Interviewer: What surface of the target does this binder cover?

Designer: A largely hydrophobic, mostly helical patch with charged residues around its rim, at the N-terminal end of a Rickettsia protein annotated as a transposase and inactivated derivative. The sequence may be just one domain.

Interviewer: Here is the target: MIDCIIYRLLYYTLTKIEQADRIKLEDLLSTKLNPEIGTRLMRSLAQHWQQEGKELGVLEGLQVGEAKGIQIGEAKGKAEERVEIAKEMLSQGCNISLISSVTGLDEAFISSLE

And the starting 85-residue minibinder: SSEEMAESMMSGFLDIFVELPLKNKRKMLKGAKEQAVIEVKLMKAAGMSKKFTNKTKSAMQGFIKNMKKIVKAAEAEAAATGDDQ

Co-folded model of the target and the binder:
Amino acid sequence: MIDCIIYRLLYYTLTKIEQADRIKLEDLLSTKLNPEIGTRLMRSLAQHWQQEGKELGVLEGLQVGEAKGIQIGEAKGKAEERVEIAKEMLSQGCNISLISSVTGLDEAFISSLE
Amino acid sequence: SSEEMAESMMSGFLDIFVELPLKNKRKMLKGAKEQAVIEVKLMKAAGMSKKFTNKTKSAMQGFIKNMKKIVKAAEAEAAATGDDQ
């Protein structure tokens, strides 16, 4: 329980490291921490920084005048995410009415997914 | 041994922290202080006991105190060499 709180503290603290200095971090995490914890931290940090890079890339594209293409791609991506969420909820046995209210998808469409 | 795991993680982290550039140390110390405040609020909102919350807060404060010592040592070294940029 306390270990979960400390893990979160360390994780968020590590997210402050500048990108240029991240190369040494993999070695340090693997040698200075319990291997399971070090691997988990590095995996979580990599996902965080990958997502940060995607968001910065979208913002830069909007600033240089490519906004229409990015907006269309984002709208399509969001629709696909809602469908994947609906499929996962169906596999868990969730009620179709509940799935519709969560995803915003039509109930008839959700039924067609199985 | 949740307490043992927490102490191990904090100790290992400080060994890592010593080796990082001063610019990162400063940002990370600020982030740790901010996150510790958030963690106290989360423990209270989750209904954790006063005893548990105070024990965990004290552990985080001790950890941050050690980070501060490392930052101060790094700042003193940088001032002596003029490499604060």

How does it sit?

Designer: The binder's first helix runs along target Ile6, Leu10 and Leu14 and reaches Leu28 and Lys32. Its second stretches from target Glu18 back to Ile5, and its third covers target Ile2 and Leu9. Every structure and outcome here comes from computational prediction, not measurement. Each trial mutates the binder and is compared with the baseline, the best design so far.

Interviewer: Does Leu42Arg impair binding?

Designer: No, predicted binding is left intact. Binder Leu42, in the second helix, only grazes target Arg8. The arginine rests against it but brings two positive charges together, so the effects may cancel. The baseline stays.

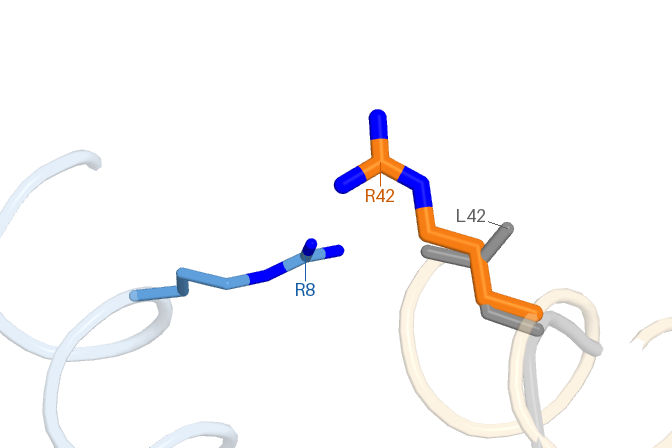
Leu42Arg beside target Arg8, with the old side chain in gray, the new one in orange and target residues in blue. Dashes in these pictures mark polar contacts in a single prediction; a bond that most other predictions lack is treated as absent in the text.

Interviewer: Would Gln35Phe + Ala59Met make it bind any differently?

Designer: Essentially no differently, by prediction. Binder Phe35 keeps the glutamine's contacts with target Leu9 and Tyr12 and adds Arg8. In the third helix, Met59 leans on target Ile2, which alanine hardly reached, and binder Glu34 gains a hydrogen bond to target Tyr12. However, binder Ala6 loses target Ile2, and binder Glu39 stops packing against target Arg8. It looks like an even trade, and neither mutation is kept.

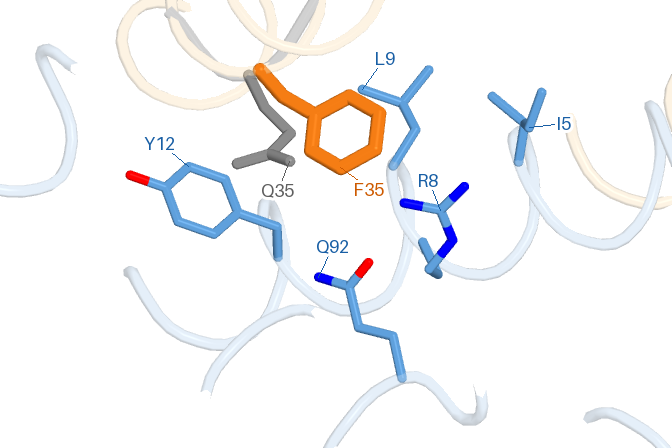
Gln35Phe with target Arg8, Leu9 and Tyr12, the old binder overlaid on the new pose.

Interviewer: Quick question: does Phe52Tyr make it bind better?

Designer: No, computed binding stays about the same. Binder Phe52, in the third helix, covers target Met1, Ile2 and Ile5. Tyrosine keeps Met1 and Ile5 but exchanges the Ile2 packing for a hydrogen bond to its backbone. Either ring seems to serve, and phenylalanine stays.

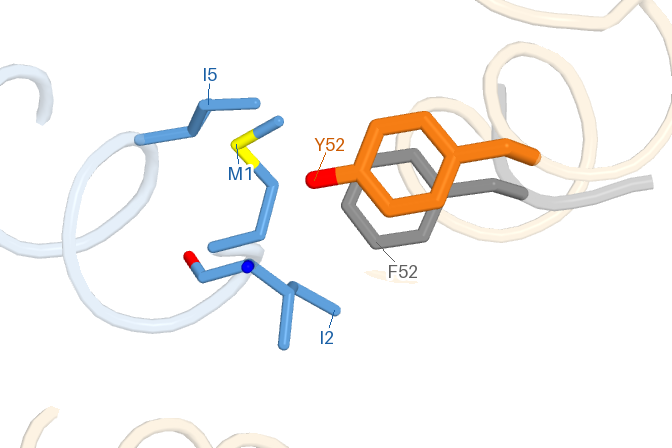
Phe52Tyr with target Met1, Ile2 and Ile5.

Interviewer: I'd welcome your opinion: does Met10Arg push affinity up or down?

Designer: Neither direction, the prediction suggests. Old and new side chains both lie against target Ile6 from the binder's first helix. Arginine's hydrocarbon stem can probably stand in for methionine, but the baseline is unchanged.

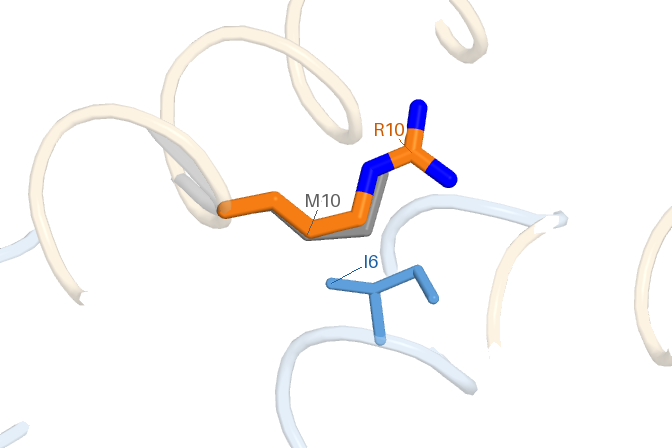
Met10Arg with target Ile6, the old binder overlaid on the new pose.

Interviewer: Does Glu39Ser impair binding?

Designer: Yes, modelled binding is impaired. Binder Glu39, in the second helix, touches target Ile5 and Arg8 and forms a salt bridge with the arginine. Serine is short and neutral, and merely brushes Ile5. Losing both reach and charge is the likely cost, so glutamate stays.

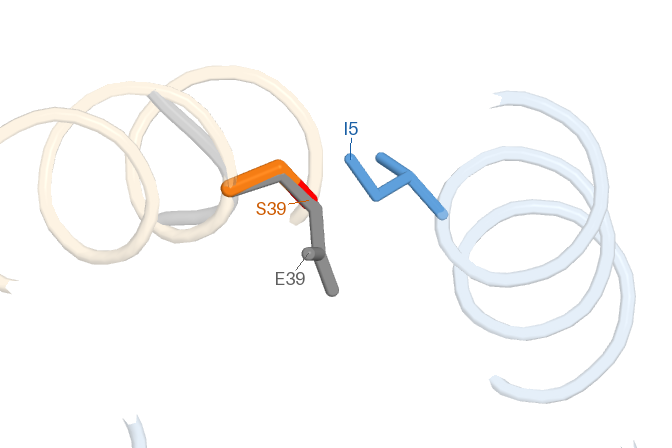
Glu39Ser with target Ile5, the old binder overlaid on the new pose.

Interviewer: Would Met28Phe change how it binds?

Designer: Yes, it is predicted to bind far more weakly. Binder Met28, early in the second helix, nestles among target Thr13, Leu14 and Ile17. The variant cannot be placed reliably on the target, so its contacts are unknown. I suspect a rigid ring fits poorly where methionine can bend. We keep methionine.

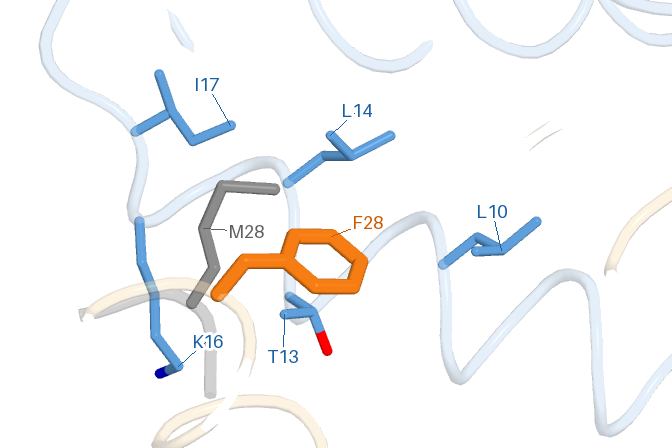
Met28Phe with target Thr13, Leu14 and Ile17.

Interviewer: And does Met28Arg make it bind better?

Designer: No, predicted binding is much worse, again without a trustworthy pose. Arginine is flexible, but it would bring a charge to the largely nonpolar spot around target Leu14 and Ile17. Taken with phenylalanine, this suggests the site needs a side chain both pliable and hydrophobic. The mutation is dropped.

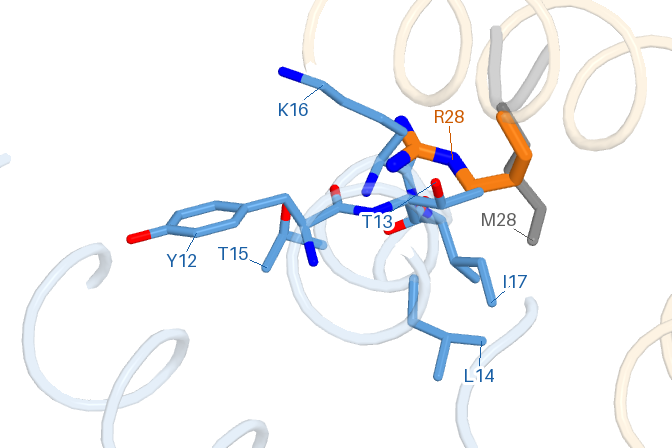
Met28Arg with target Thr13, Leu14 and Ile17, the variant overlaid on the earlier pose.

Interviewer: What's your view of Pro21Glu + Asn24Val: affinity up or down?

Designer: Down, as computed. Binder Pro21, in the loop between the first two helices, rests on target Asp21. Just beyond, binder Asn24 touches target Ile17 and hydrogen-bonds to Asp21 and the Glu18 backbone. The variant's pose is uncertain. Glutamate might repel the aspartate, and valine's side chain cannot hydrogen-bond, but the blame can't be divided. Neither is kept.

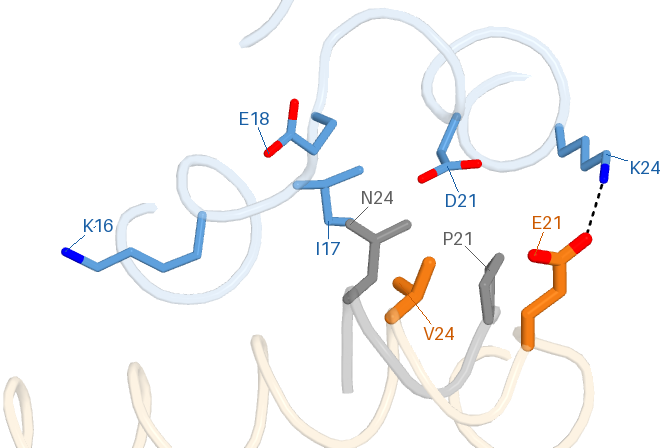
Pro21Glu + Asn24Val with target Ile17, Glu18 and Asp21.

Interviewer: Does Glu39His harm binding?

Designer: Yes, it does in the prediction. Histidine still touches target Ile5 and Arg8 and adds Tyr12, but the salt bridge goes, and binder Gln35 loses target Leu9. Extra surface apparently doesn't replace the negative charge, so the baseline holds.

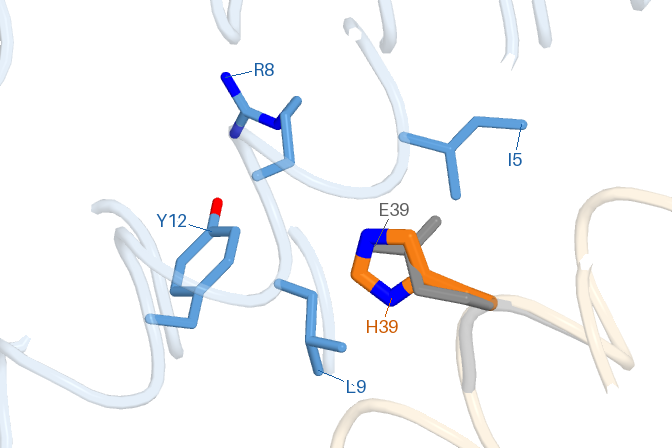
Glu39His with target Ile5, Arg8 and Tyr12, the old binder overlaid on the new pose.

Interviewer: Would Glu39Phe leave binding any different?

Designer: Yes, far weaker as modelled, and it is set aside. No dependable pose emerges. Like serine and histidine, phenylalanine cannot form the salt bridge to target Arg8, and its bulk may add to the trouble.

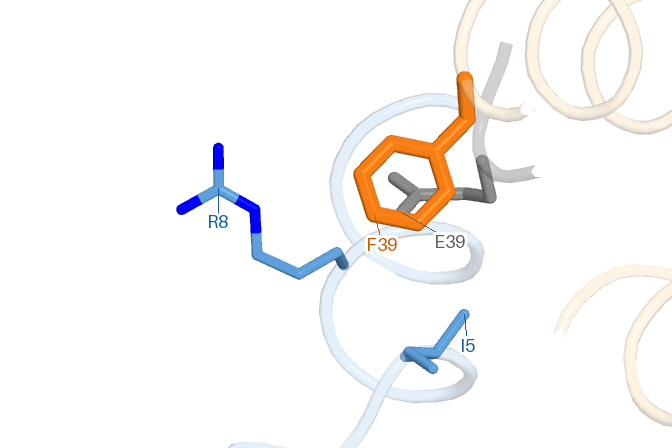
Glu39Phe with target Ile5 and Arg8.

Interviewer: Briefly, does Phe13Trp improve binding?

Designer: No, it is expected to bind worse. Binder Phe13, in the first helix, sits against target Leu10, Thr13 and Leu14. Tryptophan keeps all of these and adds a hydrogen bond to the Leu10 backbone, so the contacts don't explain the decline. The larger ring may strain the fit. Phenylalanine stays.

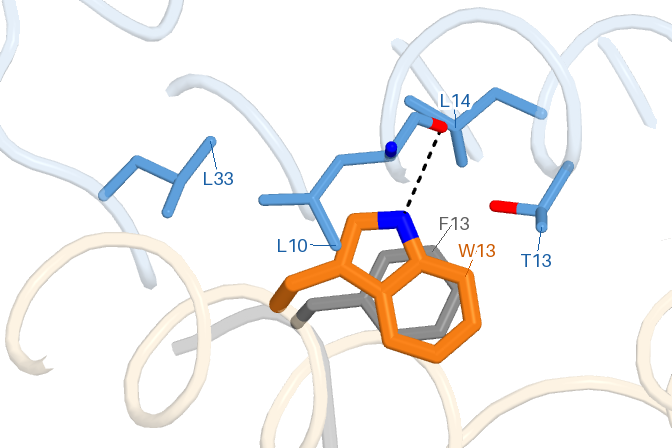
Phe13Trp with target Leu10, Thr13 and Leu14.

Interviewer: Which way do you think Ala32Gly moves affinity?

Designer: Neither way, it seems from the prediction. Binder Ala32, in the second helix, meets target Thr13, while glycine only skims Thr13 and Leu9. The methyl group evidently contributes little, though alanine stays in the baseline.

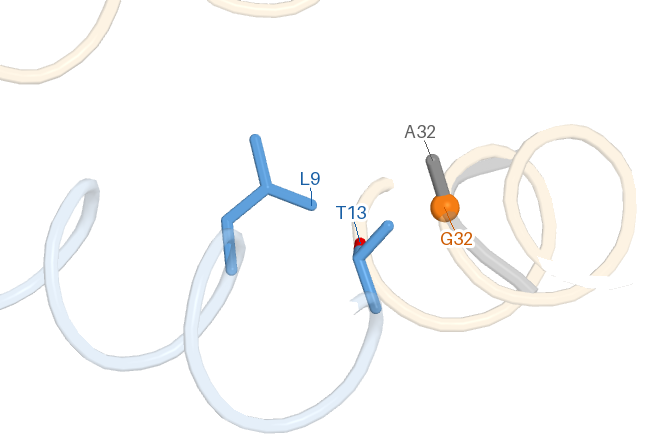
Ala32Gly with target Leu9 and Thr13.

Interviewer: Does Phe13Arg + Leu42Ile impair binding?

Designer: Yes, predicted binding is severely impaired, with no reliable pose. Replacing the ring with a charge beside target Leu10 and Leu14 is the likelier cause, since binder position 42 scarcely meets target Arg8 and tolerates arginine. Neither mutation is tested alone, though, and both are discarded.

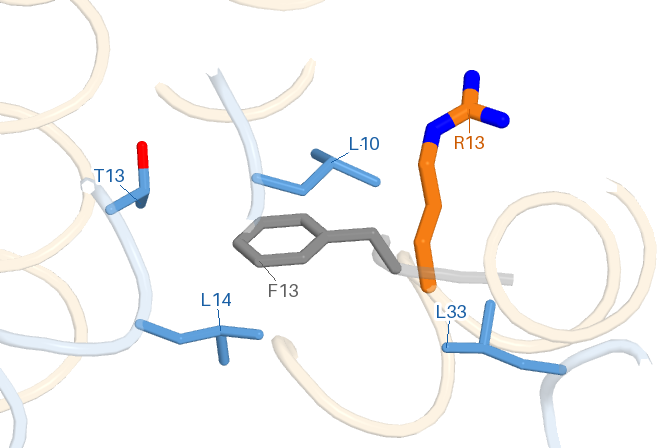
Phe13Arg with target Leu10, Thr13 and Leu14, the variant overlaid on the earlier pose.

Interviewer: Would Pro21Ser make it bind any differently?

Designer: Yes, more strongly, according to the prediction. Proline only rests against target Asp21, whereas serine hydrogen-bonds to it through both side chain and backbone. Proline has neither a hydroxyl nor a backbone NH to offer a carboxylate, which plausibly explains the gain. Nearby, binder Leu20 now touches target Asp21, and the backbone of binder Glu19 hydrogen-bonds to target Lys24. This becomes the baseline.

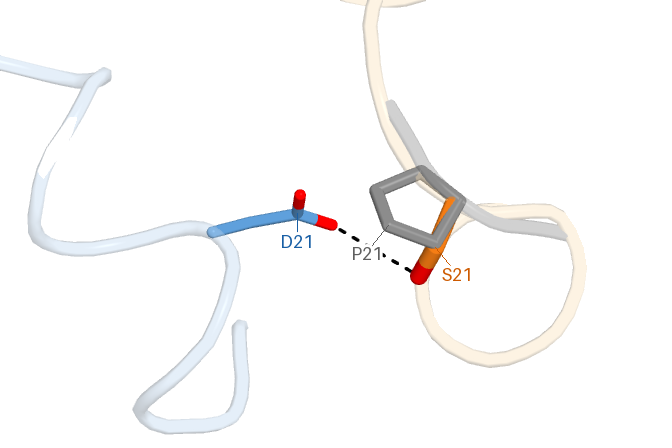
Pro21Ser with target Asp21.

Interviewer: Quick question: does Ala36Lys + Met48Val help it bind?

Designer: No, modelled binding is about the same. Binder position 36, in the second helix, hardly reaches target Leu9 as either residue. Loop residue Met48 only brushes target Met1 in this baseline, and valine makes no lasting contact. Little seems to be at stake, and neither is adopted.

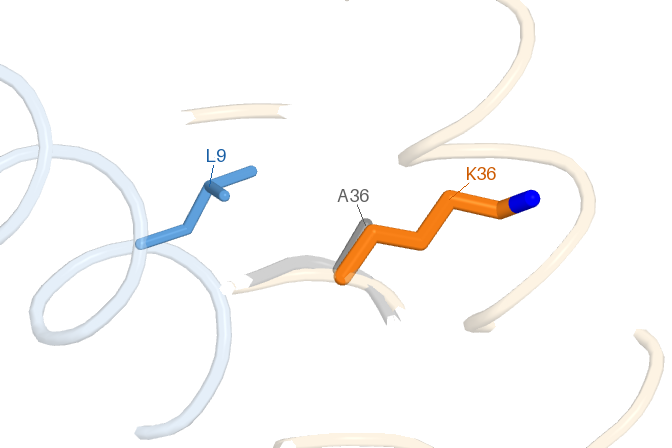
Ala36Lys with target Leu9.

Interviewer: In your opinion, does Ala32Trp send affinity up or down?

Designer: Sharply down, by prediction. Binder Ala32 lightly touches target Leu9 and Thr13 in this baseline, and the tryptophan variant has no convincing pose. Since glycine is tolerated, I infer a narrow gap where a big ring would hold the helices apart. Alanine stays.

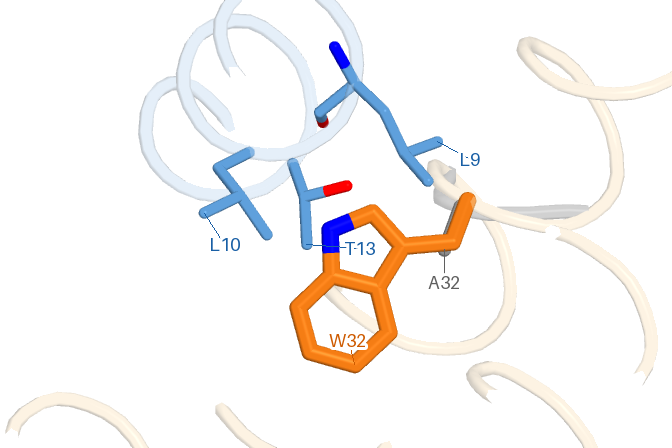
Ala32Trp with target Leu9, Leu10 and Thr13, the variant overlaid on the earlier pose.

Interviewer: Does Glu7Ala + Gln35Arg weaken binding?

Designer: No, computed binding is left intact. Binder position 7, in the first helix, has no persistent target contact before or after. Arg35 retains the glutamine's packing on target Leu9 and Tyr12, while its charge comes close to target Arg8 without evident cost. The baseline stands.

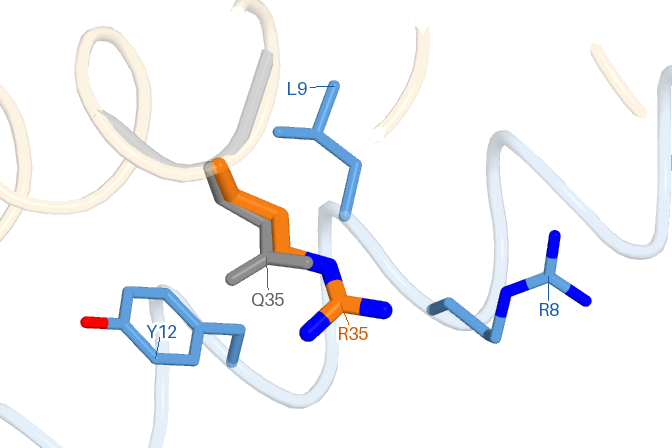
Gln35Arg with target Arg8, Leu9 and Tyr12.

Interviewer: Would Asp15Glu + Asn24Ser change binding?

Designer: Yes, it is predicted to bind far more strongly. Binder Asp15, in the first helix, touches target Lys32, and the longer glutamate adds a salt bridge to it. Ser24 preserves asparagine's packing on target Ile17 and Glu18 and its hydrogen bonds to Asp21 and the Glu18 backbone. Binder Lys23 also gains contact with target Glu18, and binder Met28 with target Lys16. The salt bridge may help, and the smaller serine may allow a closer approach, but neither mutation can be credited alone. Both enter the baseline.

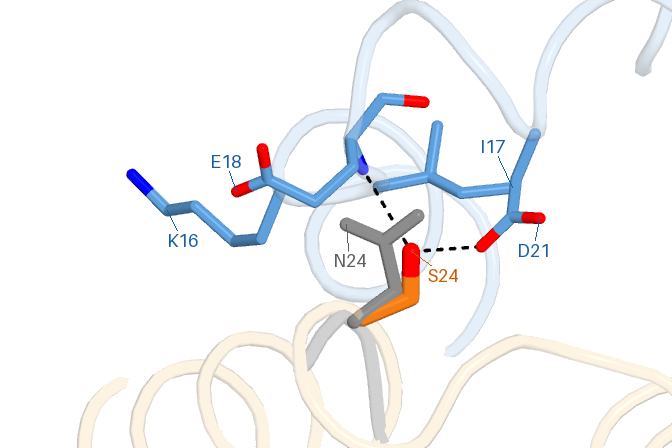
Asn24Ser with target Ile17, Glu18 and Asp21.

Interviewer: Does Thr56Val make it bind better?

Designer: No, predicted binding stays about the same. Both residues sit against target Ile2 and Ile5 from the binder's third helix. They are similar in shape, so the hydroxyl seems unimportant. Threonine stays.

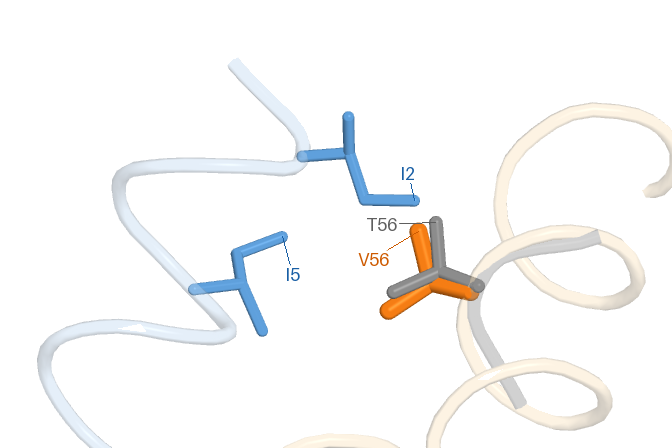
Thr56Val with target Ile2 and Ile5.

Interviewer: Which design comes out best overall?

Designer: The one carrying Asp15Glu + Pro21Ser + Asn24Ser. It is predicted to bind far better than the start, with a confidently modelled interface.

Its sequence is: SSEEMAESMMSGFLEIFVELSLKSKRKMLKGAKEQAVIEVKLMKAAGMSKKFTNKTKSAMQGFIKNMKKIVKAAEAEAAATGDDQ

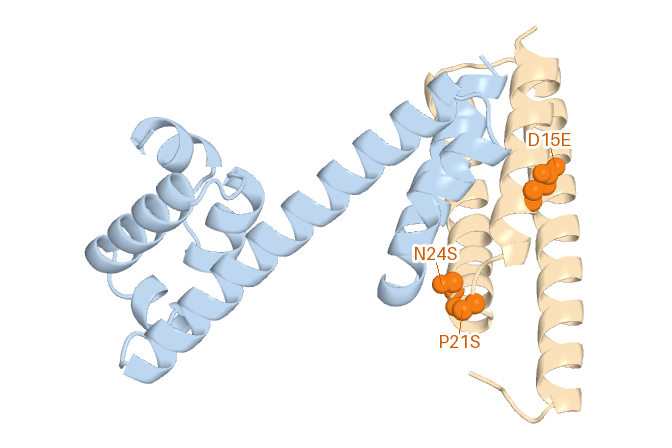
The final complex, with the target in pale blue, the binder in pale orange and side chains that differ from the start as orange spheres.

Interviewer: So what does this target want from a binder?

Designer: The predictions favor a closely fitted hydrophobic center. That means binder Phe13 against target Leu10 and Leu14, flexible Met28 against target Leu14 and Ile17, and a small residue at binder position 32 facing target Thr13. Binder Met9, Ile16 and Phe63 extend that surface, though the trials don't test them.

Around the rim, they favor matched polar partners: binder Glu39 for target Arg8, a hydrogen-bond donor like binder Ser21 for target Asp21, and, as a pair, binder Glu15 by target Lys32 with Ser24 by target Glu18 and Asp21. Binder positions 10, 35, 42, 52 and 56 look more forgiving.

They argue against larger rings at binder positions 13, 28 and 32, charge in the hydrophobic center, and giving up the acid at position 39. Added contacts alone are no guarantee of better predicted binding.